A glutamate on a loop of the bacterial ribonuclease VapC lies where two binding loops of a nanobody, CDR2 and CDR3, meet. Beside it, a target helix offers a largely nonpolar face and ends in a turn with exposed backbone. All structures and outcomes here are computational predictions, not laboratory measurements.

Target sequence: MGSTVIYLLDTNTCIQYLTGRSPAVMARFKRVRRVEIALCDVVKAELYYGANKSSRREANLALYERFFSQYVSLPFDGTAAIIYGRLRATLEAVGQPIGPYDLMIAAISLANNLILVTHNVDEFSRVEGLTIEDWEV

Starting nanobody: EVQLVESGGGLVQPGGSLTLSCAASGFTFSSFAMAWYRQAPGKKRELVAGINTRGYPSYMDSVKGRFTISRDNAKNSVYLQMNSLRAEDTAVYYCAAFEVLVRATSYWGQGTLVTVSS

Folding the sequences together gives this model.
Amino acid sequence: MGSTVIYLLDTNTCIQYLTGRSPAVMARFKRVRRVEIALCDVVKAELYYGANKSSRREANLALYERFFSQYVSLPFDGTAAIIYGRLRATLEAVGQPIGPYDLMIAAISLANNLILVTHNVDEFSRVEGLTIEDWEV
Amino acid sequence: EVQLVESGGGLVQPGGSLTLSCAASGFTFSSFAMAWYRQAPGKKRELVAGINTRGYPSYMDSVKGRFTISRDNAKNSVYLQMNSLRAEDTAVYYCAAFEVLVRATSYWGQGTLVTVSS
Repeated sequence: MGSTVIYLLDTNTCIQYLTGRSPAVMARFKRVRRVEIALCDVVKAELYYGANKSSRREANLALYERFFSQYVSLPFDGTAAIIYGRLRATLEAVGQPIGPYDLMIAAISLANNLILVTHNVDEFSRVEGLTIEDWEV
Repeated sequence: EVQLVESGGGLVQPGGSLTLSCAASGFTFSSFAMAWYRQAPGKKRELVAGINTRGYPSYMDSVKGRFTISRDNAKNSVYLQMNSLRAEDTAVYYCAAFEVLVRATSYWGQGTLVTVSS
């Protein structure tokens, strides 16, 4: 694959960047090239939900859409779906299920050979083969 | 040839203890999540405990605090320490191995009988 994308961001990392609450996340965004960062449509769905539920709906939508325009967004496609099905069945078989949205994000990351950026290390560490970075630290 | 061989079953009094062992061969043990299942007469097979490749355990509610699952990747083995045994723990116990990413492959042992009886 001739892709330059390296990192897939989870929803919370996006929020930390957009709010400016984490100096570590802000510093990391300045050092990483824009083309190396991907979002995914599951994360966008979560952010759209948060915006539509907010008392600042229109301001948040405008902010998020400006943010989304800067990065490629990866779909939950057929390859990710195959990985999702395998992961979910195996995690359930050993009694270690994770949330379905988080598992979809993990499957997209694995399908594209990306590093998942998340602060939720405990949950995502259950996913075999997943490479994780925590930009809040 | 893939093999999962359980041992350590037997007859024990209520309140007693047993350690089950499962020796694995014929696959890359460290790449598989492991579990213990059990099946009592006339009942469906049920998950008792699981352990992922990194050693994080999980348990069904009725065995929490009494059973401990562990693995030793150097010995290709998974263990189930069973304490404070009760009559309802009587079952055939099966070792199972699950490969997560590549083929969703599972392997199963032949089982070892645990009987908890006065």

Numbering runs sequentially along each chain, without an antibody scheme. The glutamate is target Glu128, initially touched by binder Thr53, Val100 and Leu101. Each trial changes the parent, the best nanobody so far.

## Trial 1: Positions 35 and 98

In p.Ala35Ile + p.Phe98Ser, the original alanine grazes target Ala93 and Val94, and the phenylalanine rests on Ala93. Predicted binding is greatly reduced, and no reliable pose emerges. Serine may forfeit a nonpolar contact, or isoleucine may crowd the helix.

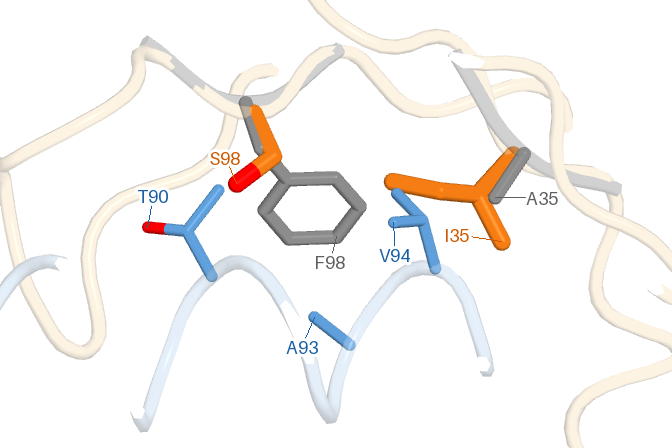
Changes p.Ala35Ile + p.Phe98Ser on the parent's pose, with old side chains gray, new ones orange, and target Thr90, Ala93 and Val94 blue. Only one of the repeated predictions is pictured each time, with dashes for its possible hydrogen bonds; only those that persist from model to model count as bonds in the text.

## Trial 2: Positions 58 and 105

Next comes p.Ser58Tyr + p.Thr105Arg. Binder Ser58 hydrogen-bonds to the backbone of target Val94 and Gly95 and touches Gln96, while binder Thr105 has no steady partner. The variant is predicted to bind far more weakly. Its placement is uncertain, but tyrosine probably cannot reproduce serine's close approach.

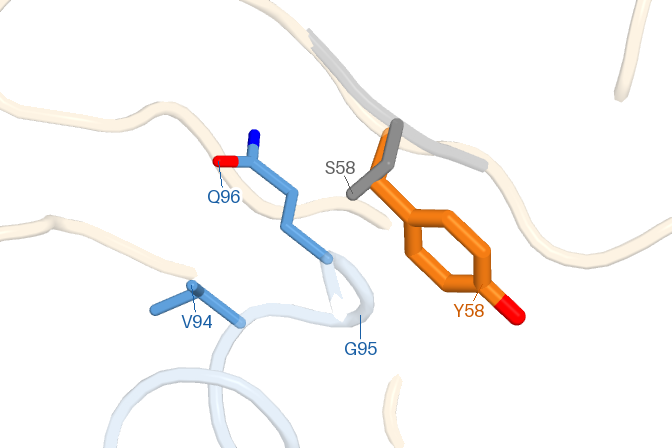
Change p.Ser58Tyr on the parent's pose, beside target Val94, Gly95 and Gln96.

## Trial 3: Positions 58 and 98

The pair p.Ser58Ile + p.Phe98Leu replaces the same serine and the ring against target Ala93. Predicted binding falls sharply, without a dependable pose. Isoleucine lacks a hydroxyl and leucine offers less surface than phenylalanine, so either could be responsible.

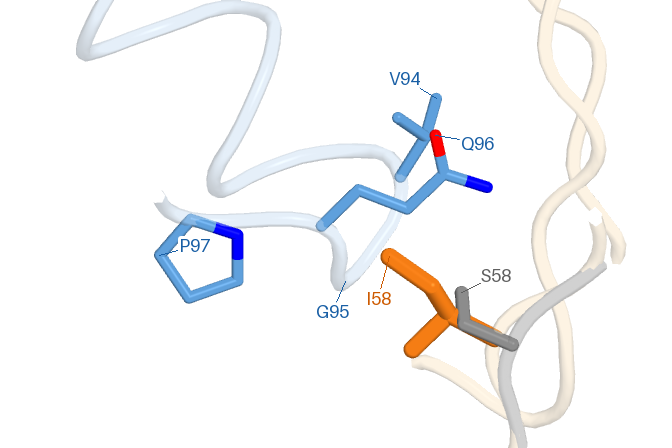
Change p.Ser58Ile on the parent's pose, near target Val94 through Pro97.

## Trial 4: Positions 52 and 100

With p.Asn52Gln + p.Val100His, the binder gives up an asparagine skimming target Gln96, Ser125, Arg126 and Glu128, and a valine against Thr90 and Glu128. Predicted binding is much reduced. No clear pose forms, though polar histidine may suit the valine's surroundings poorly.

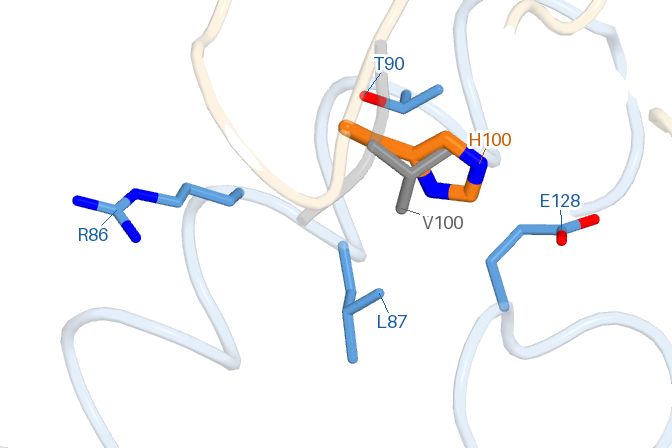
Change p.Val100His among target Arg86, Leu87, Thr90 and Glu128.

## Trial 5: Positions 31 and 104

In p.Ser31Thr + p.Ala104Phe, the serine has no lasting contact and the alanine just reaches target Arg86. Predicted binding is improved, and both changes carry forward.

Binder Phe104 lies against target Ala89 and Thr90, although binder Leu101 loses target Leu87. The new threonine finds no steady partner, so the ring covering the helix face is the likelier contributor.

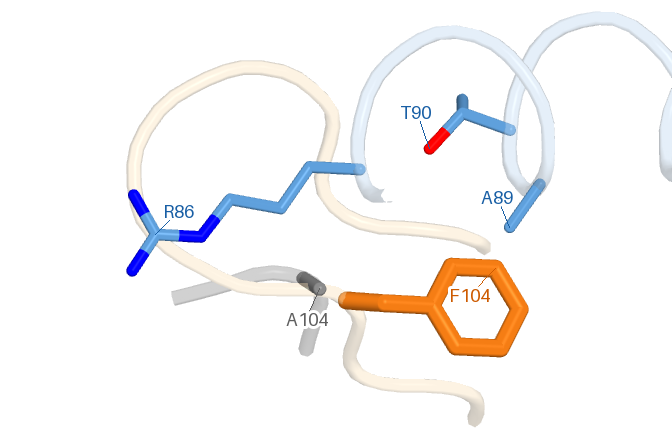
Change p.Ala104Phe beside target Arg86, Ala89 and Thr90.

## Trial 6: Positions 52 and 100

The changes p.Asn52Val + p.Val100Trp replace the asparagine near target Gln96, Arg126 and Glu128, and the valine on Thr90 and Glu128. This variant is predicted to bind more tightly and becomes the parent.

Binder Trp100 reaches target Ile83, Arg86, Leu87 and Leu110 as well as Thr90 and Glu128. Binder Val52 meets target Arg126, and binder Tyr56 gains target Ser125, whose backbone loses its hydrogen bond from binder Arg54. The broad indole plausibly fills a hydrophobic pocket, although Val52 may share the credit.

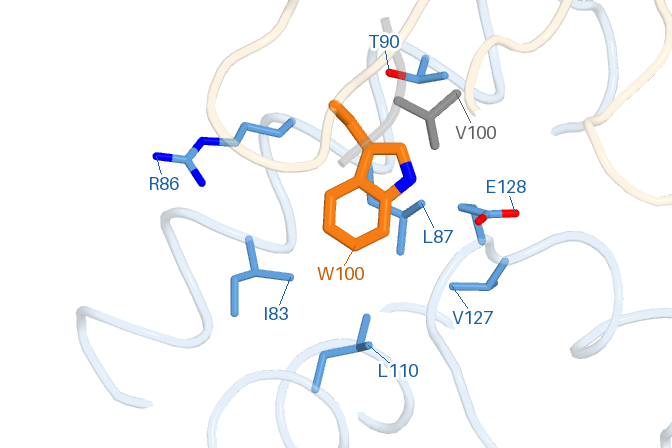
Change p.Val100Trp among target Ile83, Arg86, Leu87, Thr90, Leu110 and Glu128.

## Trial 7: Positions 35 and 56

In p.Ala35Met + p.Tyr56Asn, the alanine brushes target Ala93 and Val94. The tyrosine leans on target Ser125 and Arg126 while its backbone bonds to Gln96. Predicted binding drops steeply, leaving the pose unresolved. Lost aromatic packing or crowding by methionine could explain this.

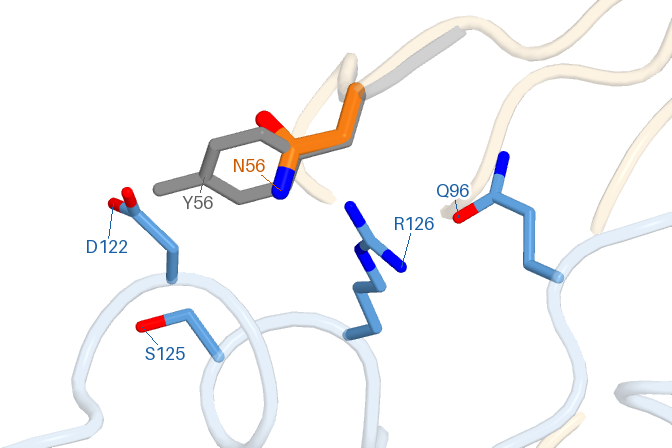
Change p.Tyr56Asn on the parent's pose, with target Gln96, Asp122, Ser125 and Arg126.

## Trial 8: Positions 58 and 102

The pair p.Ser58Phe + p.Val102Tyr alters the serine at the target's turn and a valine whose backbone bonds to target Arg86. Predicted binding is greatly reduced.

Binder Tyr102 keeps that backbone bond. Binder Phe58 touches target Gly95 and Gln96 but lacks serine's hydrogen bonds, probably the main cost. Elsewhere, binder Leu101 gains a backbone bond to target Arg86, and binder Trp100 loses target Glu128.

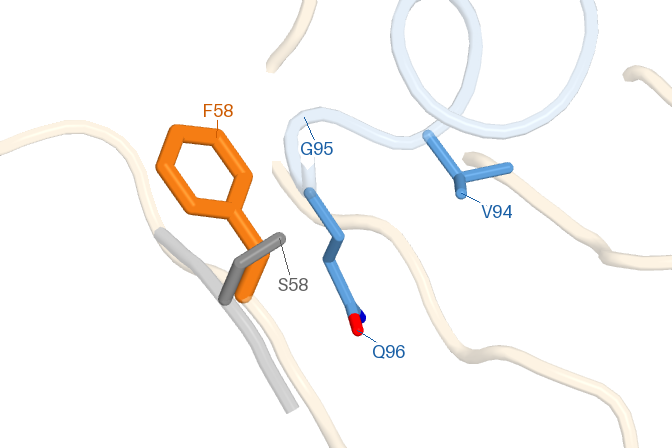
Change p.Ser58Phe beside target Val94, Gly95 and Gln96.

## Trial 9: Positions 57 and 99

The residues replaced in p.Pro57Thr + p.Glu99Gly only graze target Gln96 and Thr90, respectively. Predicted binding improves, and both changes are kept.

The new residues remain peripheral, but binder Arg54 regains the backbone of target Ser125, and binder Tyr56 meets target Asp122. The effect may be indirect: removing proline and introducing glycine both free the backbone, which could let the loops settle.

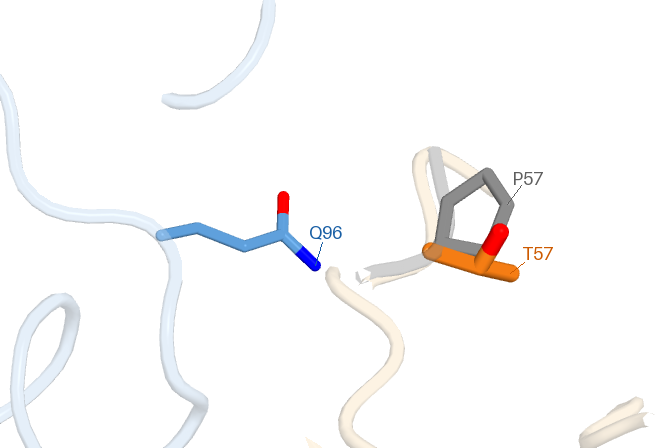
Change p.Pro57Thr near target Gln96.

## Trial 10: Positions 50 and 100

In p.Gly50Trp + p.Trp100Tyr, the glycine's backbone bonds to target Gln96, and the outgoing tryptophan occupies the pocket around target Leu87 and Leu110. Far weaker binding is predicted, with no trustworthy pose. Bulk at position 50 may obstruct the turn, and tyrosine may fill the pocket less well.

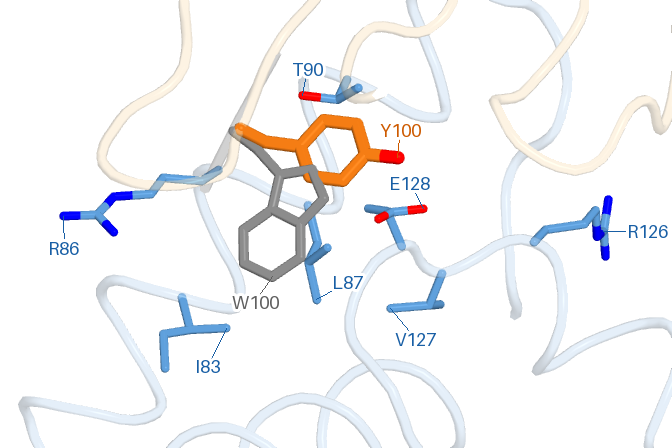
Change p.Trp100Tyr on the parent's pose, among target Ile83, Arg86, Leu87, Thr90 and Glu128.

## Trial 11: Positions 58 and 102

The pair p.Ser58Tyr + p.Val102Asn revisits the serine bonded to target Val94 and Gly95 and the valine bonded to Arg86. Predicted binding is severely reduced, and the pose is indeterminate. Asparagine could in principle keep valine's backbone bond, so suspicion falls on tyrosine.

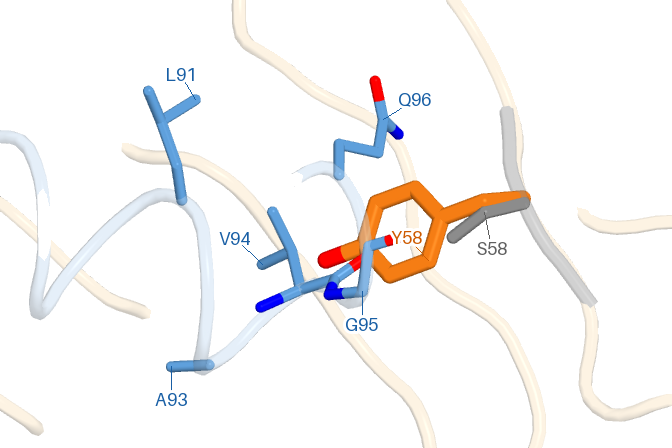
Change p.Ser58Tyr on the parent's pose, near target Leu91 and Ala93 through Gln96.

## Trial 12: Positions 58 and 103

In p.Ser58Tyr + p.Arg103Gly, that serine is replaced along with an arginine that lightly contacts target Arg86. The variant is predicted to bind much more weakly and finds no settled orientation. Similar losses with different companion changes implicate position 58, though it is never changed alone.

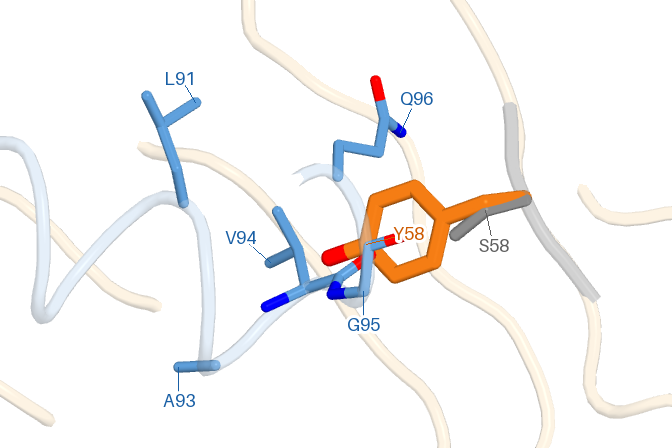
Change p.Ser58Tyr on the parent's pose, facing target Val94, Gly95 and Gln96.

## Trial 13: Positions 50 and 52

The changes p.Gly50His + p.Val52Gln affect the glycine bonded to target Gln96 and the valine against Arg126. Predicted binding suffers a large loss, with no reliable pose. Position 50 may lack room for a ring, while glutamine may be too long for position 52.

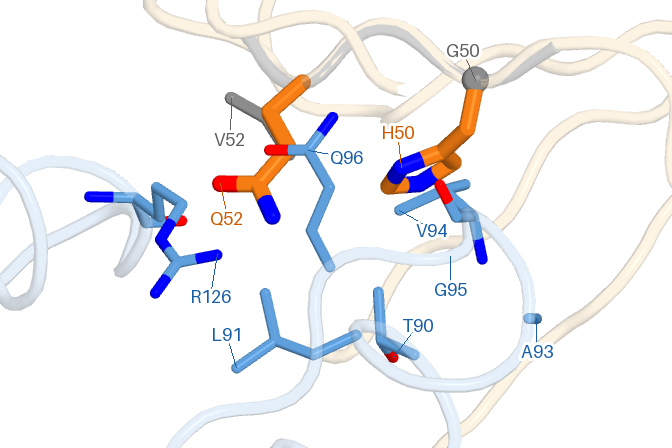
Changes p.Gly50His + p.Val52Gln on the parent's pose, with target Val94, Gln96 and Arg126.

## Trial 14: Positions 52 and 53

In p.Val52Asp + p.Thr53His, the valine touches target Arg126, and the threonine contacts and hydrogen-bonds to target Glu128. Predicted binding is strongly reduced. The pose is unclear, but aspartate may be repelled by that glutamate, or histidine may fit poorly beside it.

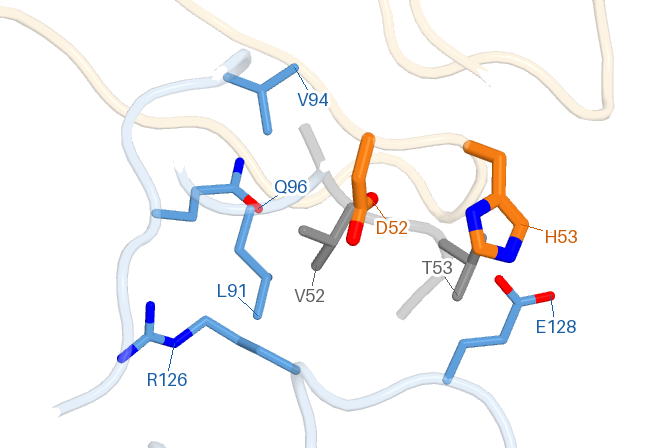
Changes p.Val52Asp + p.Thr53His near target Gln96, Arg126 and Glu128.

## Trial 15: Positions 54 and 99

The pair p.Arg54Gln + p.Gly99Ser replaces an arginine bonded to the backbone of target Ser125, Val127 and Leu130, and a glycine grazing Thr90. Predicted binding is reduced.

Binder Gln54 still touches target Ser125 but makes none of those bonds, and binder Ser99 stays peripheral. Binder Val52 gains target Gln96, while binder Tyr56 loses target Asp122. Glutamine probably lacks the reach and array of donors that this loop's carbonyls favor.

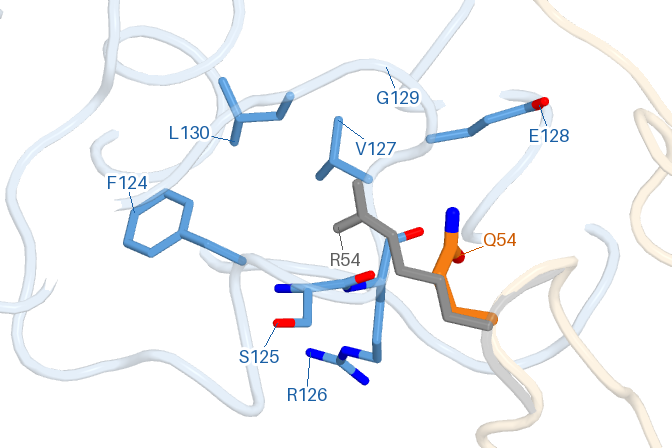
Change p.Arg54Gln beside target Phe124 through Leu130.

## Trial 16: Positions 53 and 101

Both residues replaced in p.Thr53Val + p.Leu101Gln lie against target Glu128, the threonine also hydrogen-bonding to it. Predicted binding is essentially unchanged, and the parent stays.

Binder Val53 keeps the packing without the bond, while the backbone of binder Gln101 bonds to target Arg86. Either threonine's shape matters more than its hydroxyl, or the changes offset each other.

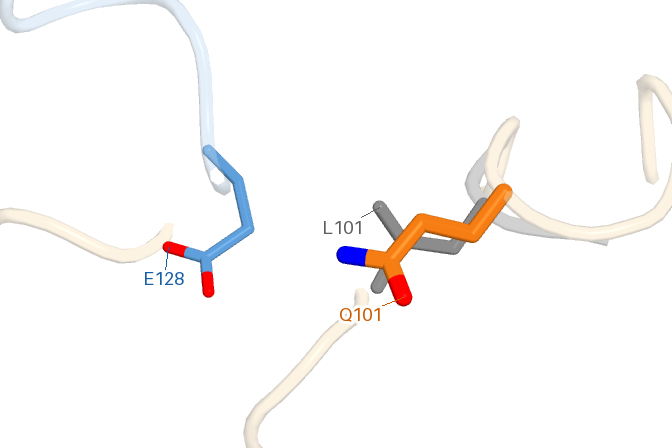
Change p.Leu101Gln beside target Glu128.

## Trial 17: Positions 33 and 100

In p.Ala33Ser + p.Trp100Val, the alanine sits against target Val94 and the tryptophan fills the pocket. Predicted binding is greatly reduced.

Binder Ser33 retains its contact, but Val100 reaches only target Arg86 and Leu87, and binder Leu101 loses target Glu128. An underfilled pocket is the likeliest explanation.

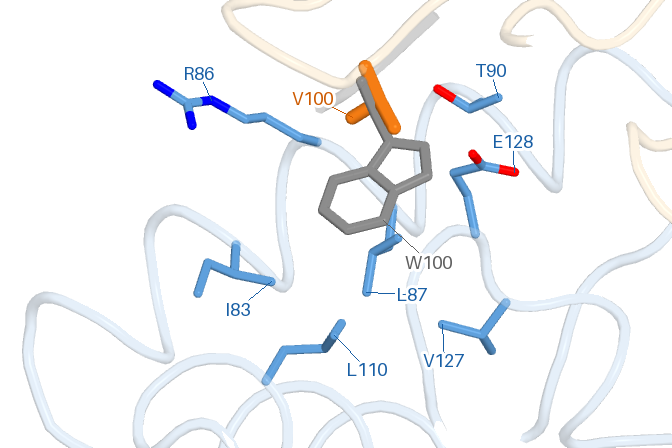
Change p.Trp100Val among target Arg86, Leu87, Thr90, Leu110 and Glu128.

## Trial 18: Positions 33 and 100

The pair p.Ala33Ile + p.Trp100Val alters the same contacts with target Val94 and the pocket. The variant is predicted to bind far more weakly and has no dependable pose. Isoleucine may add crowding to the loss of the indole.

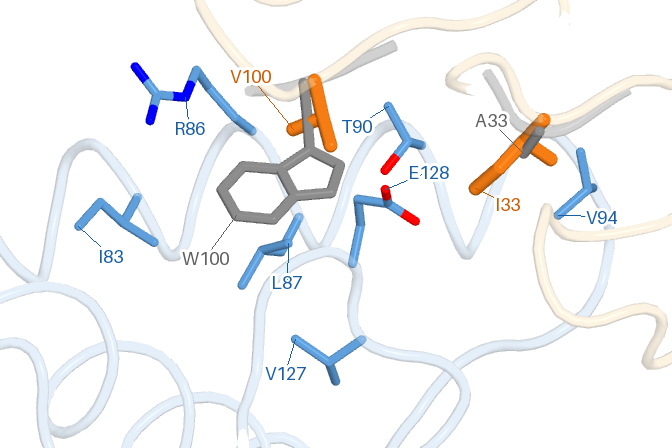
Changes p.Ala33Ile + p.Trp100Val with target Arg86, Leu87, Thr90, Val94 and Glu128.

## What VapC wants from a binder

The best design comes from trial 9 and carries p.Ser31Thr + p.Asn52Val + p.Pro57Thr + p.Glu99Gly + p.Val100Trp + p.Ala104Phe. It is predicted to bind far more tightly than the start, with moderate confidence in the modelled interface.

Final nanobody: EVQLVESGGGLVQPGGSLTLSCAASGFTFSTFAMAWYRQAPGKKRELVAGIVTRGYTSYMDSVKGRFTISRDNAKNSVYLQMNSLRAEDTAVYYCAAFGWLVRFTSYWGQGTLVTVSS

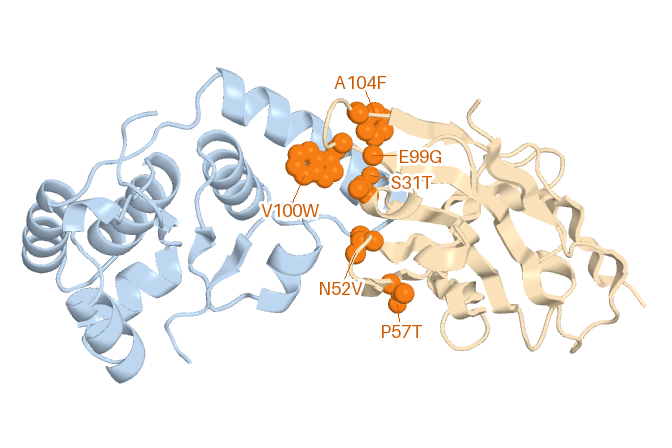
The final complex, with the target pale blue, the binder pale orange, and side chains differing from the start as orange spheres.

Because changes come in pairs, individual preferences remain inferences. Along the target helix, the predictions favor large aromatic binder residues: Trp100 in the pocket by target Leu87 and Leu110, Phe104 over Ala89 and Thr90, and Phe98 against Ala93 and Val94. The binder's framework Tyr37 and Leu47 also meet the helix end, and its backbone at position 102 holds target Arg86.

Exposed target backbone favors well-placed hydrogen-bond donors, a short Ser58 and a long Arg54 on the binder. Nearby, binder Tyr56 covers target Asp122, Ser125 and Arg126, while compact, branched residues at binder positions 52 and 53 suit target Arg126 and Glu128. Backbone freedom at binder positions 57 and 99 may help.

The predictions argue against bulk at binder positions 33, 35, 50 and especially 58, against smaller replacements for the aromatics at 56, 98 and 100, and against a long or acidic side chain at 52.